Researcher: A tryptophan on a helix marks one edge of this site on an archaeal NUDIX hydrolase, and a two-helix minibinder is modelled against it.

The target sequence is MDGKLVEVVDRTDRVVGTAPRSEVHEMGALHRAVHVWVFNREAKLFLQKRLPDKPLYPNLWESSVGKQVELNESYEEAALRGLKEELNLSFSAGLLPIKFGKTDFGDGRNRELITLFTVVHDGRIKIHTEKMAEGQFFGLYDVRELVKENKVTPSFRALFKWWGREKK

The starting binder is MSEKQKKKNELQLKIVERFMKYHQKRYNKVAESGGGEDEKKKKRKMKKLLKILEILEFLYRHIKQ

The predicted pose of the binder on its target:
């Protein structure tokens, strides 16, 4: 994982440079990321809970998938890679992520230009316990409660509020 | 939109449409059950199903665009 390059972008998604993935946060550089939201048949959103030993935001809930986009990788490729790597989901059955939109997030040191994808999946998700502490489908009312209780990452909070505005 | 992207959207639209039809049938069945049961429980279930349908309809419209 270390040694991969990411593209540094401006707010209009124009490439202005590259940086090692391991350094992009310290640089405060705006970089490309994808989030994928997986909804099931009951319109519940799958969230993953960060491992307790994470240096940032341990034990907080976040998007179904979150990945930095790597050099020479499209947003779609990063979304598919993340679905496979984090949730063990493959797309032989026609379940394809659909681009919802793009927004930016920043909290001083982590600045991401986020492309959000949505996908529907009516089945179990077998989590990798070495990558996340828990995985669970939440109804959106329950997600709102998690947000109110400060149980989600700052990027997910921003993304959920943005999505709610776009939904109206 | 390319023809390939249009076909991808079409597949996901069919899946979401199937989910919507499933919950619409459940809603109609609850609504048609009559007044012989716990009315409060019936209203709660109908409200839950309408919320599910609302979210699915939003996803459907977004994909269709």
């Amino acid at each position: 994982m270390d040694g991969k390059l990411v593209e540094v972008v401006d707010r209009t998604d124009r490439v202005v440079g590259t940086a090692p993935r391991s350094e992009v946060h310290e640089m405060g550089a705006l970089h490309r990321a994808v989030h994928v939201w997986v909804f099931n048949r009951e319109a519940k959103l799958f969230l993953q809970k960060r491992l307790p030993d994470k240096p940032l935001y341990p034990n907080l809930w976040e998007s179904s998938v979150g990945k930095q986009v790597e050099l020479n990788e499209s947003y779609e490729e990063a979304a598919l890679r993340g679905l496979k790597e984090e949730l063990n989901l493959s797309f032989s059955a026609g379940l394809l992520p659909i681009k919802f939109g793009k927004t930016d997030f920043g909290d001083g040191r982590n600045r991401e230009l986020i492309t959000l994808f949505t996908v529907v999946h009516d089945g179990r998700i077998k989590i990798h316990t070495e990558k996340m502490a828990e995985g669970q489908f939440f109804g959106l009312y329950d997600v709102r409660e998690l947000v109110k209780e400060n149980k989600v990452t700052p990027s997910f909070r921003a993304l959920f509020k943005w999505w709610g505005r776009e939904k109206k | 939109m390319s023809e390939k992207q249009k076909k991808k959207n079409e597949l996901q639209l069919k899946i979401v449409e199937r989910f919507m039809k499933y919950h619409q049938k459940r809603y109609n069945k609850v609504a048609e059950s009559g007044g012989g049961e716990d009315e409060k429980k019936k209203k709660r279930k109908m409200k839950k199903l309408l919320k599910i349908l609302e979210i699915l309809e939003f996803l459907y419209r977004h994909i269709k665009q």

Modeller: The binder's first helix follows the target's Gly94–Pro97 loop and crosses Val120 toward Arg41. Its second covers Phe39, Ala43 and Phe100 on the strands and reaches that tryptophan, Trp163. All structures and effects here come from a structural model, so they are plausible predictions that no measurement has checked.

Researcher: Each variant is compared with the reference, the best design so far. What does binder lysine 51 to glutamate do?

Modeller: It ranks better and becomes the reference. Neither side chain holds a steady contact from this spot on the second helix, so contacts don't explain the gain.

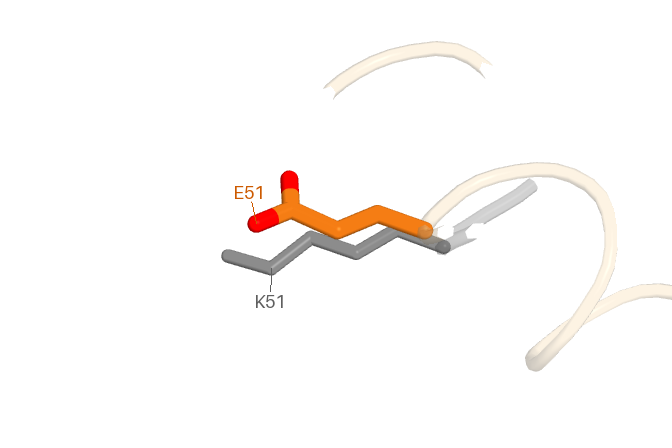
Lysine 51 to glutamate, with the old side chain gray and the new orange; target residues, blue in these close-ups, are too distant to appear. Here and below, any dashes link polar atoms that lie close in one sampled model; the text follows the consensus of the predictions, so the two can differ.

Researcher: What about leucine 11 to aspartate, isoleucine 52 to lysine and phenylalanine 58 to tyrosine?

Modeller: The variant ranks worse, with no reliable placement on the target. In the reference, Leu11 rests on target Gly94, Ile52 on Glu42, and Phe58 against Phe100, Trp163 and Lys167. All three become more polar, which may spoil that packing.

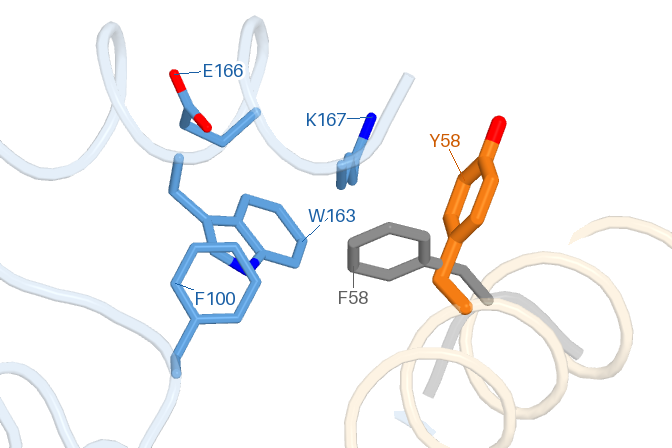
Phenylalanine 58 to tyrosine, with target Phe100, Trp163, Glu166 and Lys167.

Researcher: And glutamine 12 to threonine with phenylalanine 58 to methionine?

Modeller: The calculation disfavors the pair and leaves the binding mode uncertain. Gln12 hydrogen-bonds to the target backbone at Leu95 and Leu96, which threonine may be too short to reach. Methionine also lacks Phe58's flat ring, so either could be responsible.

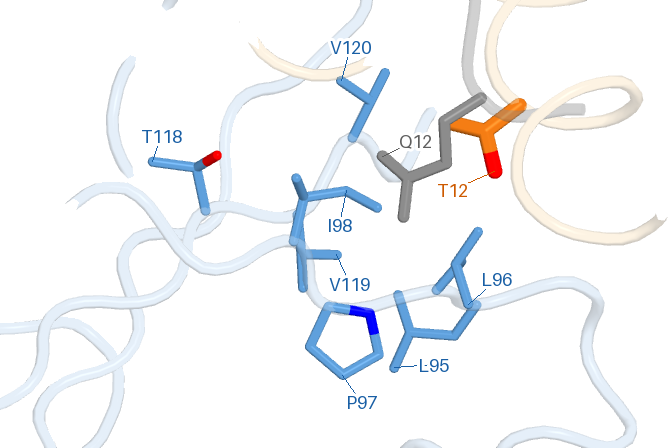
Glutamine 12 to threonine, with target Leu95, Leu96, Ile98 and Val120.

Researcher: How about glutamine 12 to asparagine, tyrosine 22 to isoleucine and histidine 62 to alanine?

Modeller: That is a large predicted loss, without a dependable pose. Asparagine keeps Gln12's amide but shortens its reach. The variant also removes Tyr22's ring from target Arg41, and the His62 side chain that bonds to the Lys99 backbone and touches Phe100. Their separate effects are unknown.

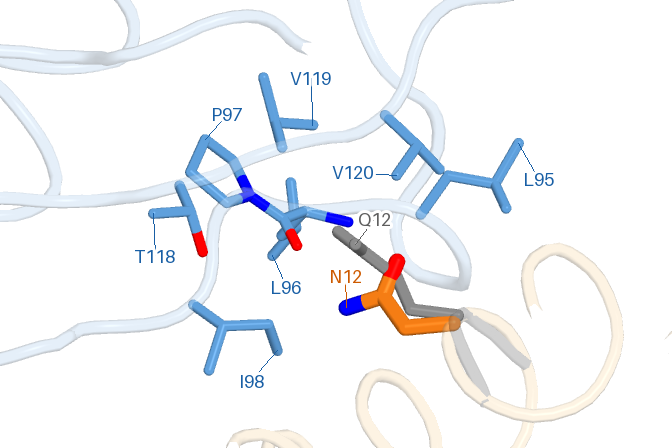
Glutamine 12 to asparagine, laid onto the earlier design's pose, with target Leu95, Leu96, Ile98 and Val120.

Researcher: Glutamine 5 to tryptophan, isoleucine 52 to leucine and phenylalanine 58 to tyrosine?

Modeller: It is inferior by the score, and its position is unresolved. Gln5 only grazes target Ile98, whereas Ile52 and Phe58 are seated in the interface. Tyrosine's hydroxyl might fit poorly near Trp163, but the other substitutions cloud that inference.

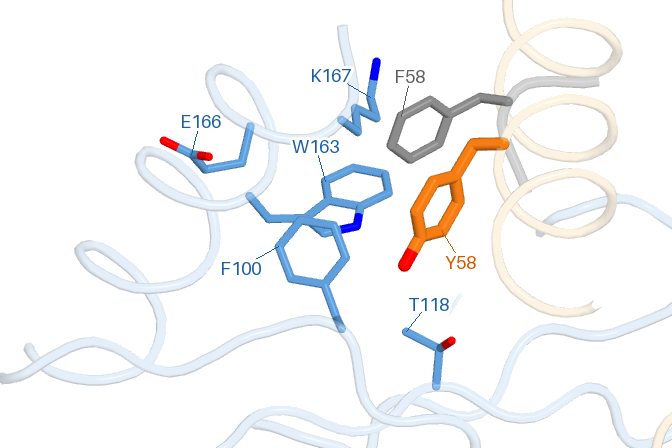
Phenylalanine 58 to tyrosine, with target Phe100, Thr118, Trp163, Glu166 and Lys167.

Researcher: What happens with lysine 7 to glutamine?

Modeller: The ranking is essentially unchanged, so the reference stays. Lys7 just brushes target Gly94, and glutamine makes no lasting contact. Binder Gln12 and Val16 pick up packing on Val120, with no evident benefit.

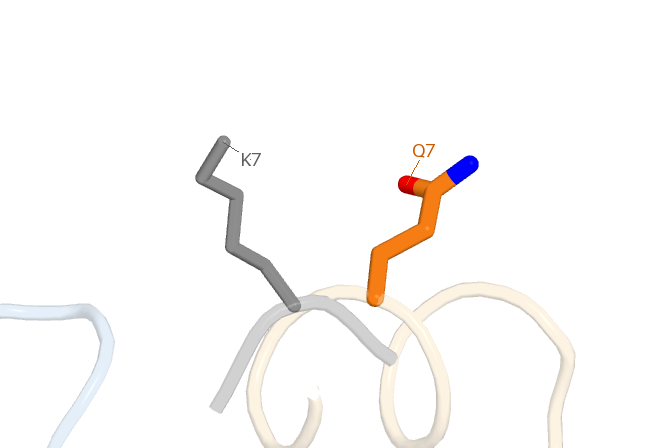
Lysine 7 to glutamine, with no target residue near enough to draw.

Researcher: And phenylalanine 19 to tryptophan?

Modeller: It is predicted to strengthen binding and is carried forward. Phe19, on the first helix, lies against target Arg41 and Asp122. Tryptophan keeps both and extends to Asn40 and Val120, so its larger ring probably fills this surface more fully. Binder Arg26 also gains a salt bridge with Glu42.

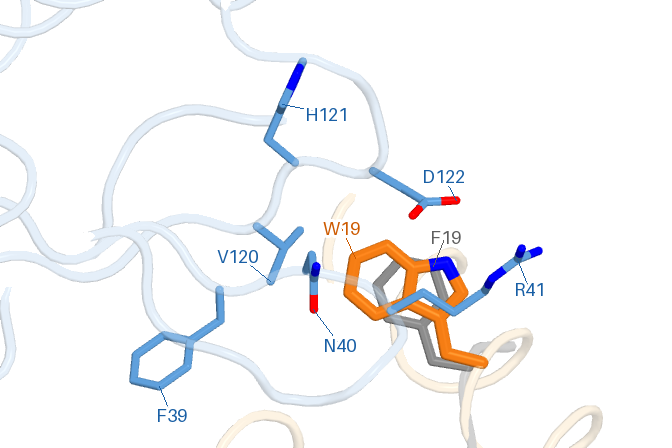
Phenylalanine 19 to tryptophan, with target Asn40, Arg41, Val120 and Asp122.

Researcher: What of lysine 8 to alanine, arginine 26 to leucine and leucine 56 to threonine?

Modeller: They come out level with the reference and are not kept. Lys8 touches target Leu96, while alanine nestles against Gly94, Leu95 and Leu96, and binder Gln5 gains a bond to the Pro97 backbone. However, the Glu42 salt bridge goes, Thr56 scarcely reaches Ala43, and binder His23 and His62 lose their bonds to the target backbone. Gains and losses may cancel.

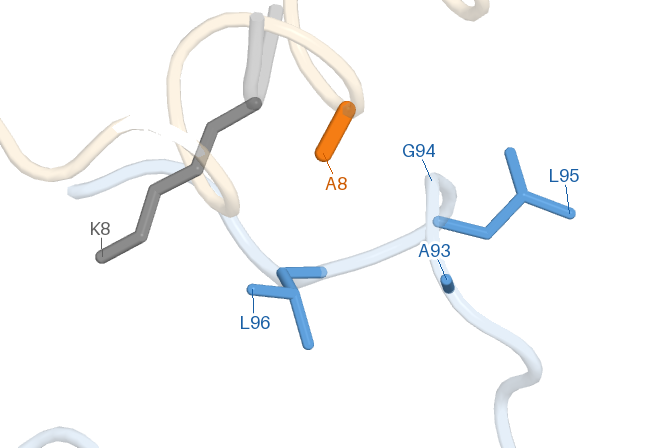
Lysine 8 to alanine, with target Gly94, Leu95 and Leu96.

Researcher: What does isoleucine 52 to leucine do alone?

Modeller: It ranks worse. Leucine keeps the contact with target Glu42 and adds Ala43, so the contacts offer no explanation. Touching more of the target need not mean a better fit.

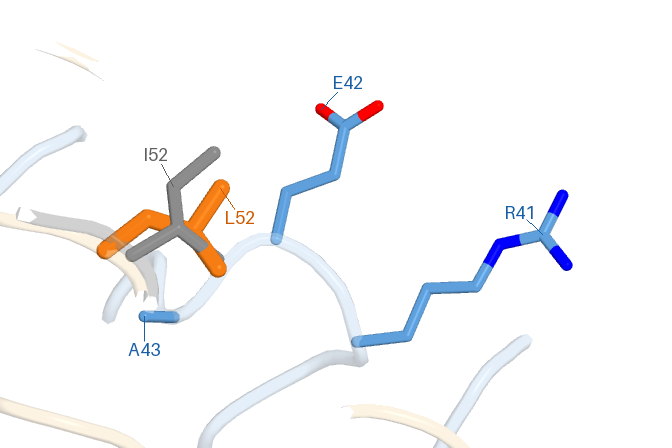
Isoleucine 52 to leucine, with target Arg41, Glu42 and Ala43.

Researcher: Histidine 62 to leucine?

Modeller: The calculation is indifferent, and histidine stays. Leucine gives up the hydrogen bond to the target's Lys99 backbone, keeps Phe100 and adds Ile98 and Thr118. Nonpolar packing may roughly repay the lost bond.

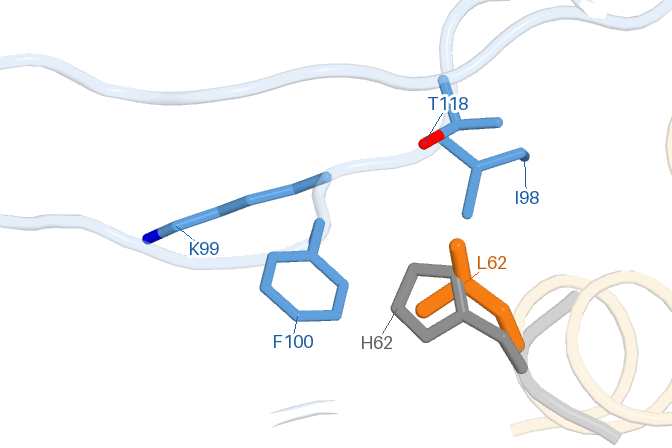
Histidine 62 to leucine, with target Ile98, Lys99, Phe100 and Thr118.

Researcher: How do glutamine 12 to isoleucine, leucine 59 to tryptophan and isoleucine 63 to phenylalanine fare?

Modeller: They rank far worse, and the model cannot settle on a pose. Isoleucine has no amide for the target's Leu96 backbone. Leu59 sits on Phe39 and Ile63 on Ile98, where bulky rings could hold the second helix away from the strands.

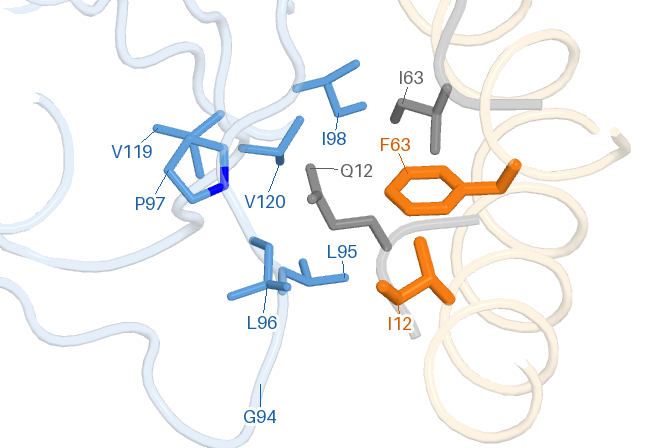
Glutamine 12 to isoleucine and isoleucine 63 to phenylalanine, with target Leu95, Leu96, Ile98 and Val120.

Researcher: And histidine 62 to phenylalanine with isoleucine 63 to valine?

Modeller: That is a predicted loss. Phe62 lies against target Ile98, Lys99 and Phe100 without histidine's hydrogen bond, and the smaller Val63 still meets Ile98. Leucine lacks that bond too and is tolerated, so the ring's shape or the trimming at 63 seems a likelier cause.

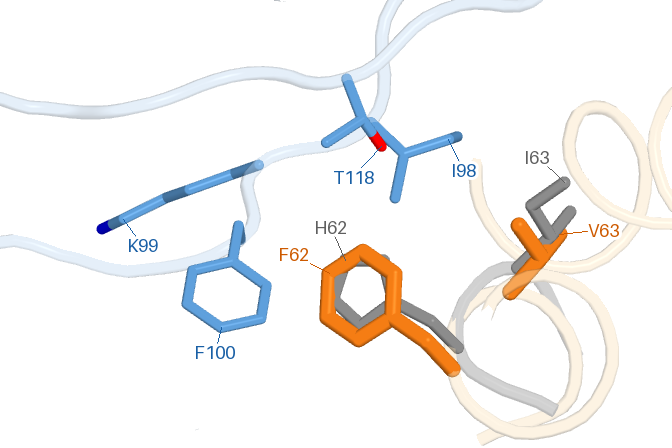
Histidine 62 to phenylalanine and isoleucine 63 to valine, with target Ile98, Lys99, Phe100 and Thr118.

Researcher: Glutamine 12 to lysine with phenylalanine 58 to glutamate?

Modeller: The pair is strongly disfavored, and no trustworthy complex emerges. Gln12 lies against target Leu95 and Val120, and Phe58 against Phe100 and Trp163. Putting charges among such nonpolar neighbours probably costs too much lost hydration.

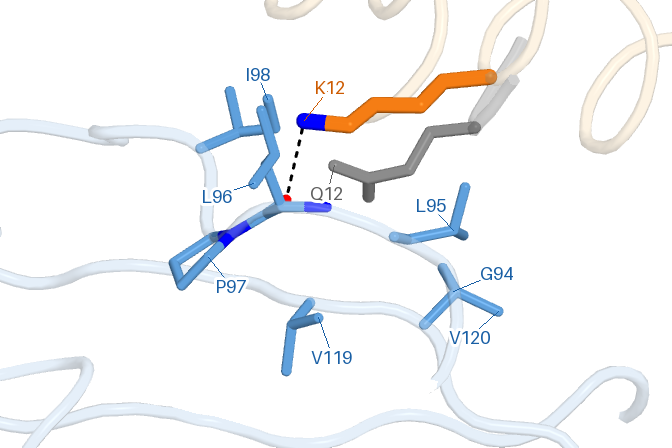
Glutamine 12 to lysine, with target Leu95, Leu96, Ile98 and Val120.

Researcher: What about lysine 8 to isoleucine, glutamine 12 to leucine and phenylalanine 58 to arginine?

Modeller: This variant ranks much worse. Ile8 adds target Gly94 to its Leu96 contact, but Leu12 lies on Leu95 and Ile98 without the hydrogen bonds to the loop. Arg58 retains Phe100 and Trp163, even bonding to the latter's backbone, yet loses Lys167, whose charge may repel it. No single substitution can be blamed.

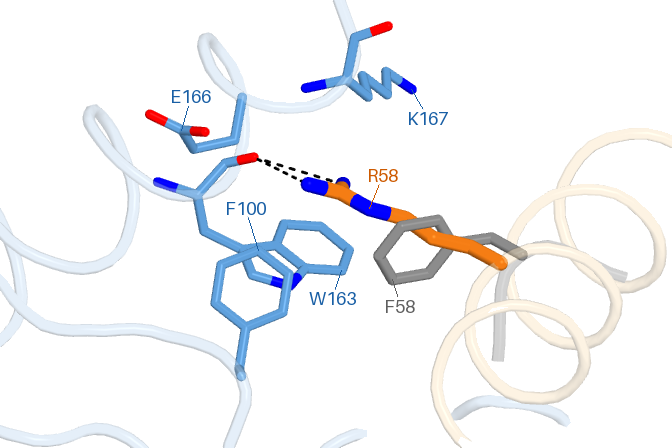
Phenylalanine 58 to arginine, with target Phe100, Trp163, Glu166 and Lys167.

Researcher: And histidine 62 to asparagine?

Modeller: It is superior by the score and becomes the reference. Asparagine stays on target Phe100 and hydrogen-bonds to Thr118 in place of the Lys99 backbone. Binder Ile55 gains Phe39 and Trp163, and Glu51 pairs with Arg144. The compact amide may let the second helix sit more snugly.

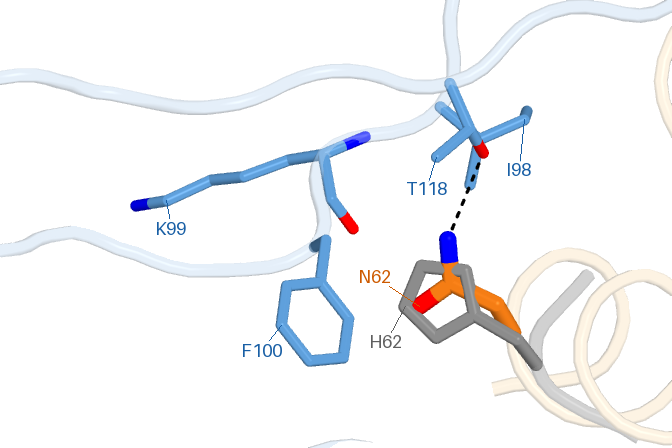
Histidine 62 to asparagine, with target Ile98, Lys99, Phe100 and Thr118.

Researcher: Histidine 23 to glutamine, glutamate 51 to lysine and leucine 59 to phenylalanine?

Modeller: They are predicted to weaken binding greatly, leaving the pose in doubt. His23 bonds to the target's Arg41 backbone, and Leu59 fits against Phe39 and Thr118, where a ring may be crowded. Lysine cannot keep Glu51's salt bridge with Arg144, and its reversal of an earlier gain probably contributes.

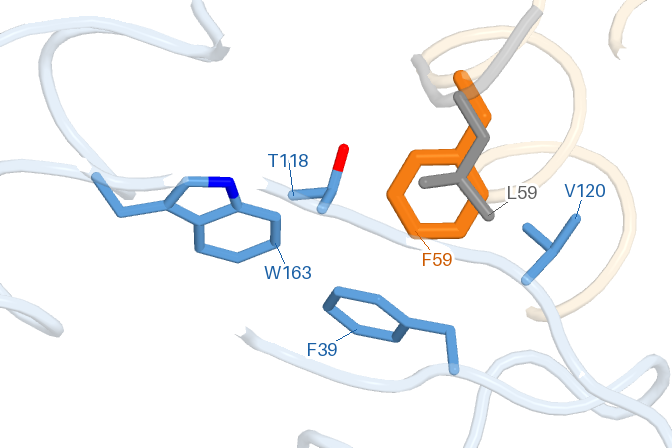
Leucine 59 to phenylalanine, with target Phe39, Thr118, Val120 and Trp163.

Researcher: What comes of lysine 8 to serine with lysine 48 to arginine?

Modeller: The calculation favors the pair, and both are kept. Where Lys8 simply touches target Leu96, serine tucks against Leu95 and Leu96 and hydrogen-bonds to the Gly94 and Leu96 backbone. Binder Gln5 and Gln12 gain bonds to the backbone of Pro97 and Val120, although the recent Glu51 and Ile55 contacts lapse. Position 48 has no steady partner either way, so serine is the likelier contributor, but it is not isolated.

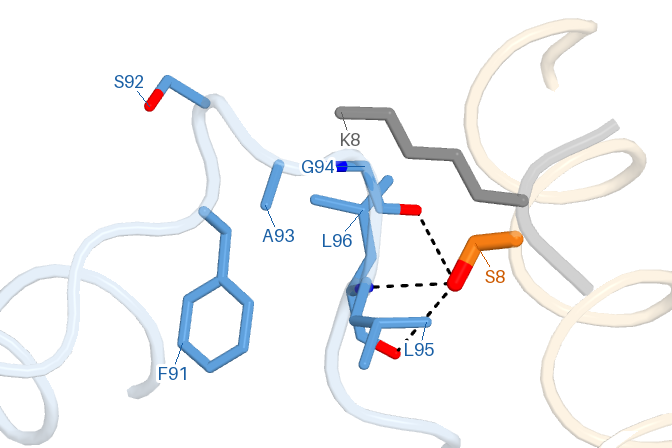
Lysine 8 to serine, with target Gly94, Leu95 and Leu96.

Researcher: And valine 16 to leucine, histidine 23 to asparagine and isoleucine 55 to threonine?

Modeller: Together they give a predicted gain and enter the reference. Leu16 rests on target Val120, which valine hardly reaches, and Asn23 preserves the bond to the Arg41 backbone. Thr55 keeps Ala43 and Leu140, adds Trp163 and hydrogen-bonds to Lys167; its methyl and hydroxyl seem suited to this partly polar border. Binder Glu51 now pairs with Arg144 and Lys167, and Arg48 meets Tyr141. The credit belongs to the set.

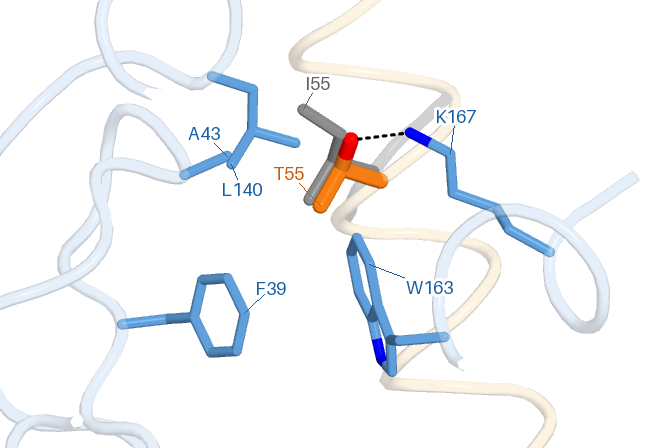
Isoleucine 55 to threonine, with target Phe39, Ala43, Leu140, Trp163 and Lys167.

Researcher: Lysine 4 to glutamate?

Modeller: It ranks about the same and is not adopted. Both side chains only skim target Leu96, so charge seems to matter little here.

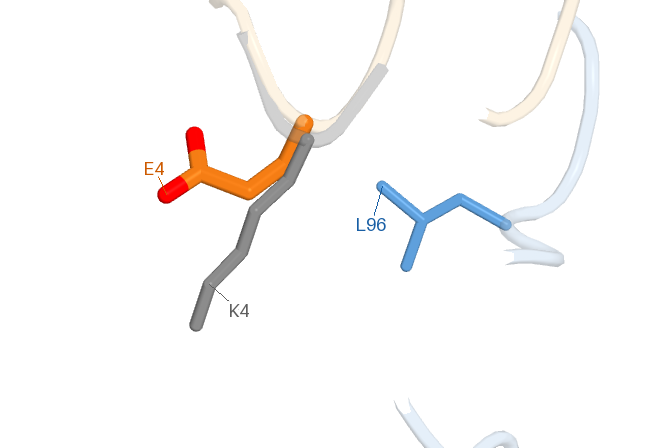
Lysine 4 to glutamate, with target Leu96.

Researcher: Which design is best overall?

Modeller: The reference that gained Leu16, Asn23 and Thr55, which also carries Ser8, Trp19, Arg48, Glu51 and Asn62. It ranks far better than the start, with a confidently predicted interface.

Its sequence is MSEKQKKSNELQLKILERWMKYNQKRYNKVAESGGGEDEKKKKRKMKRLLEILETLEFLYRNIKQ

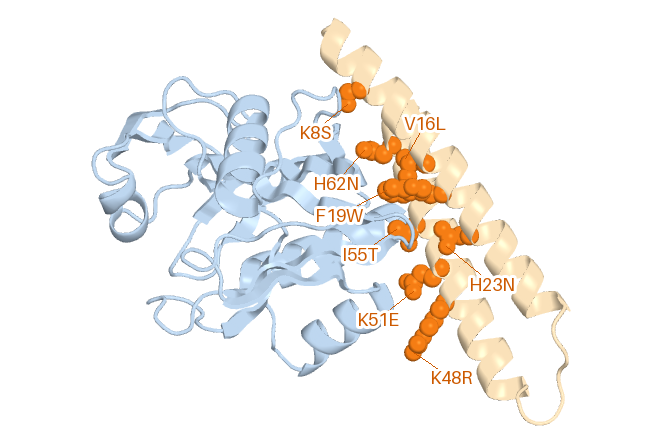
The final complex, with the target pale blue, the binder pale orange and side chains that differ from the start as orange spheres.

Researcher: What does this target want from a binder?

Modeller: On the first helix, the predictions favor polar side chains that bond to exposed target backbone: Gln5, Ser8 and Gln12 along the Gly94–Pro97 loop, and Asn23 at Arg41. Between them, Ile15 and Leu16 cover Val120, and Trp19 supplies a broad ring against Arg41.

On the second helix, they favor Phe58 against target Phe100 and Trp163, with aliphatic residues at 52, 59 and 63. The borders suit Glu51 facing Arg144 and Lys167, Thr55 beside Lys167, and a small amide at 62, which in the final model bonds to the Lys99 backbone.

The calculations argue against leucine at 52 and lysine at 51. They also discourage replacing Gln12 or Phe58 and putting aromatic rings at 59 or 63, though those warnings rest on combined substitutions.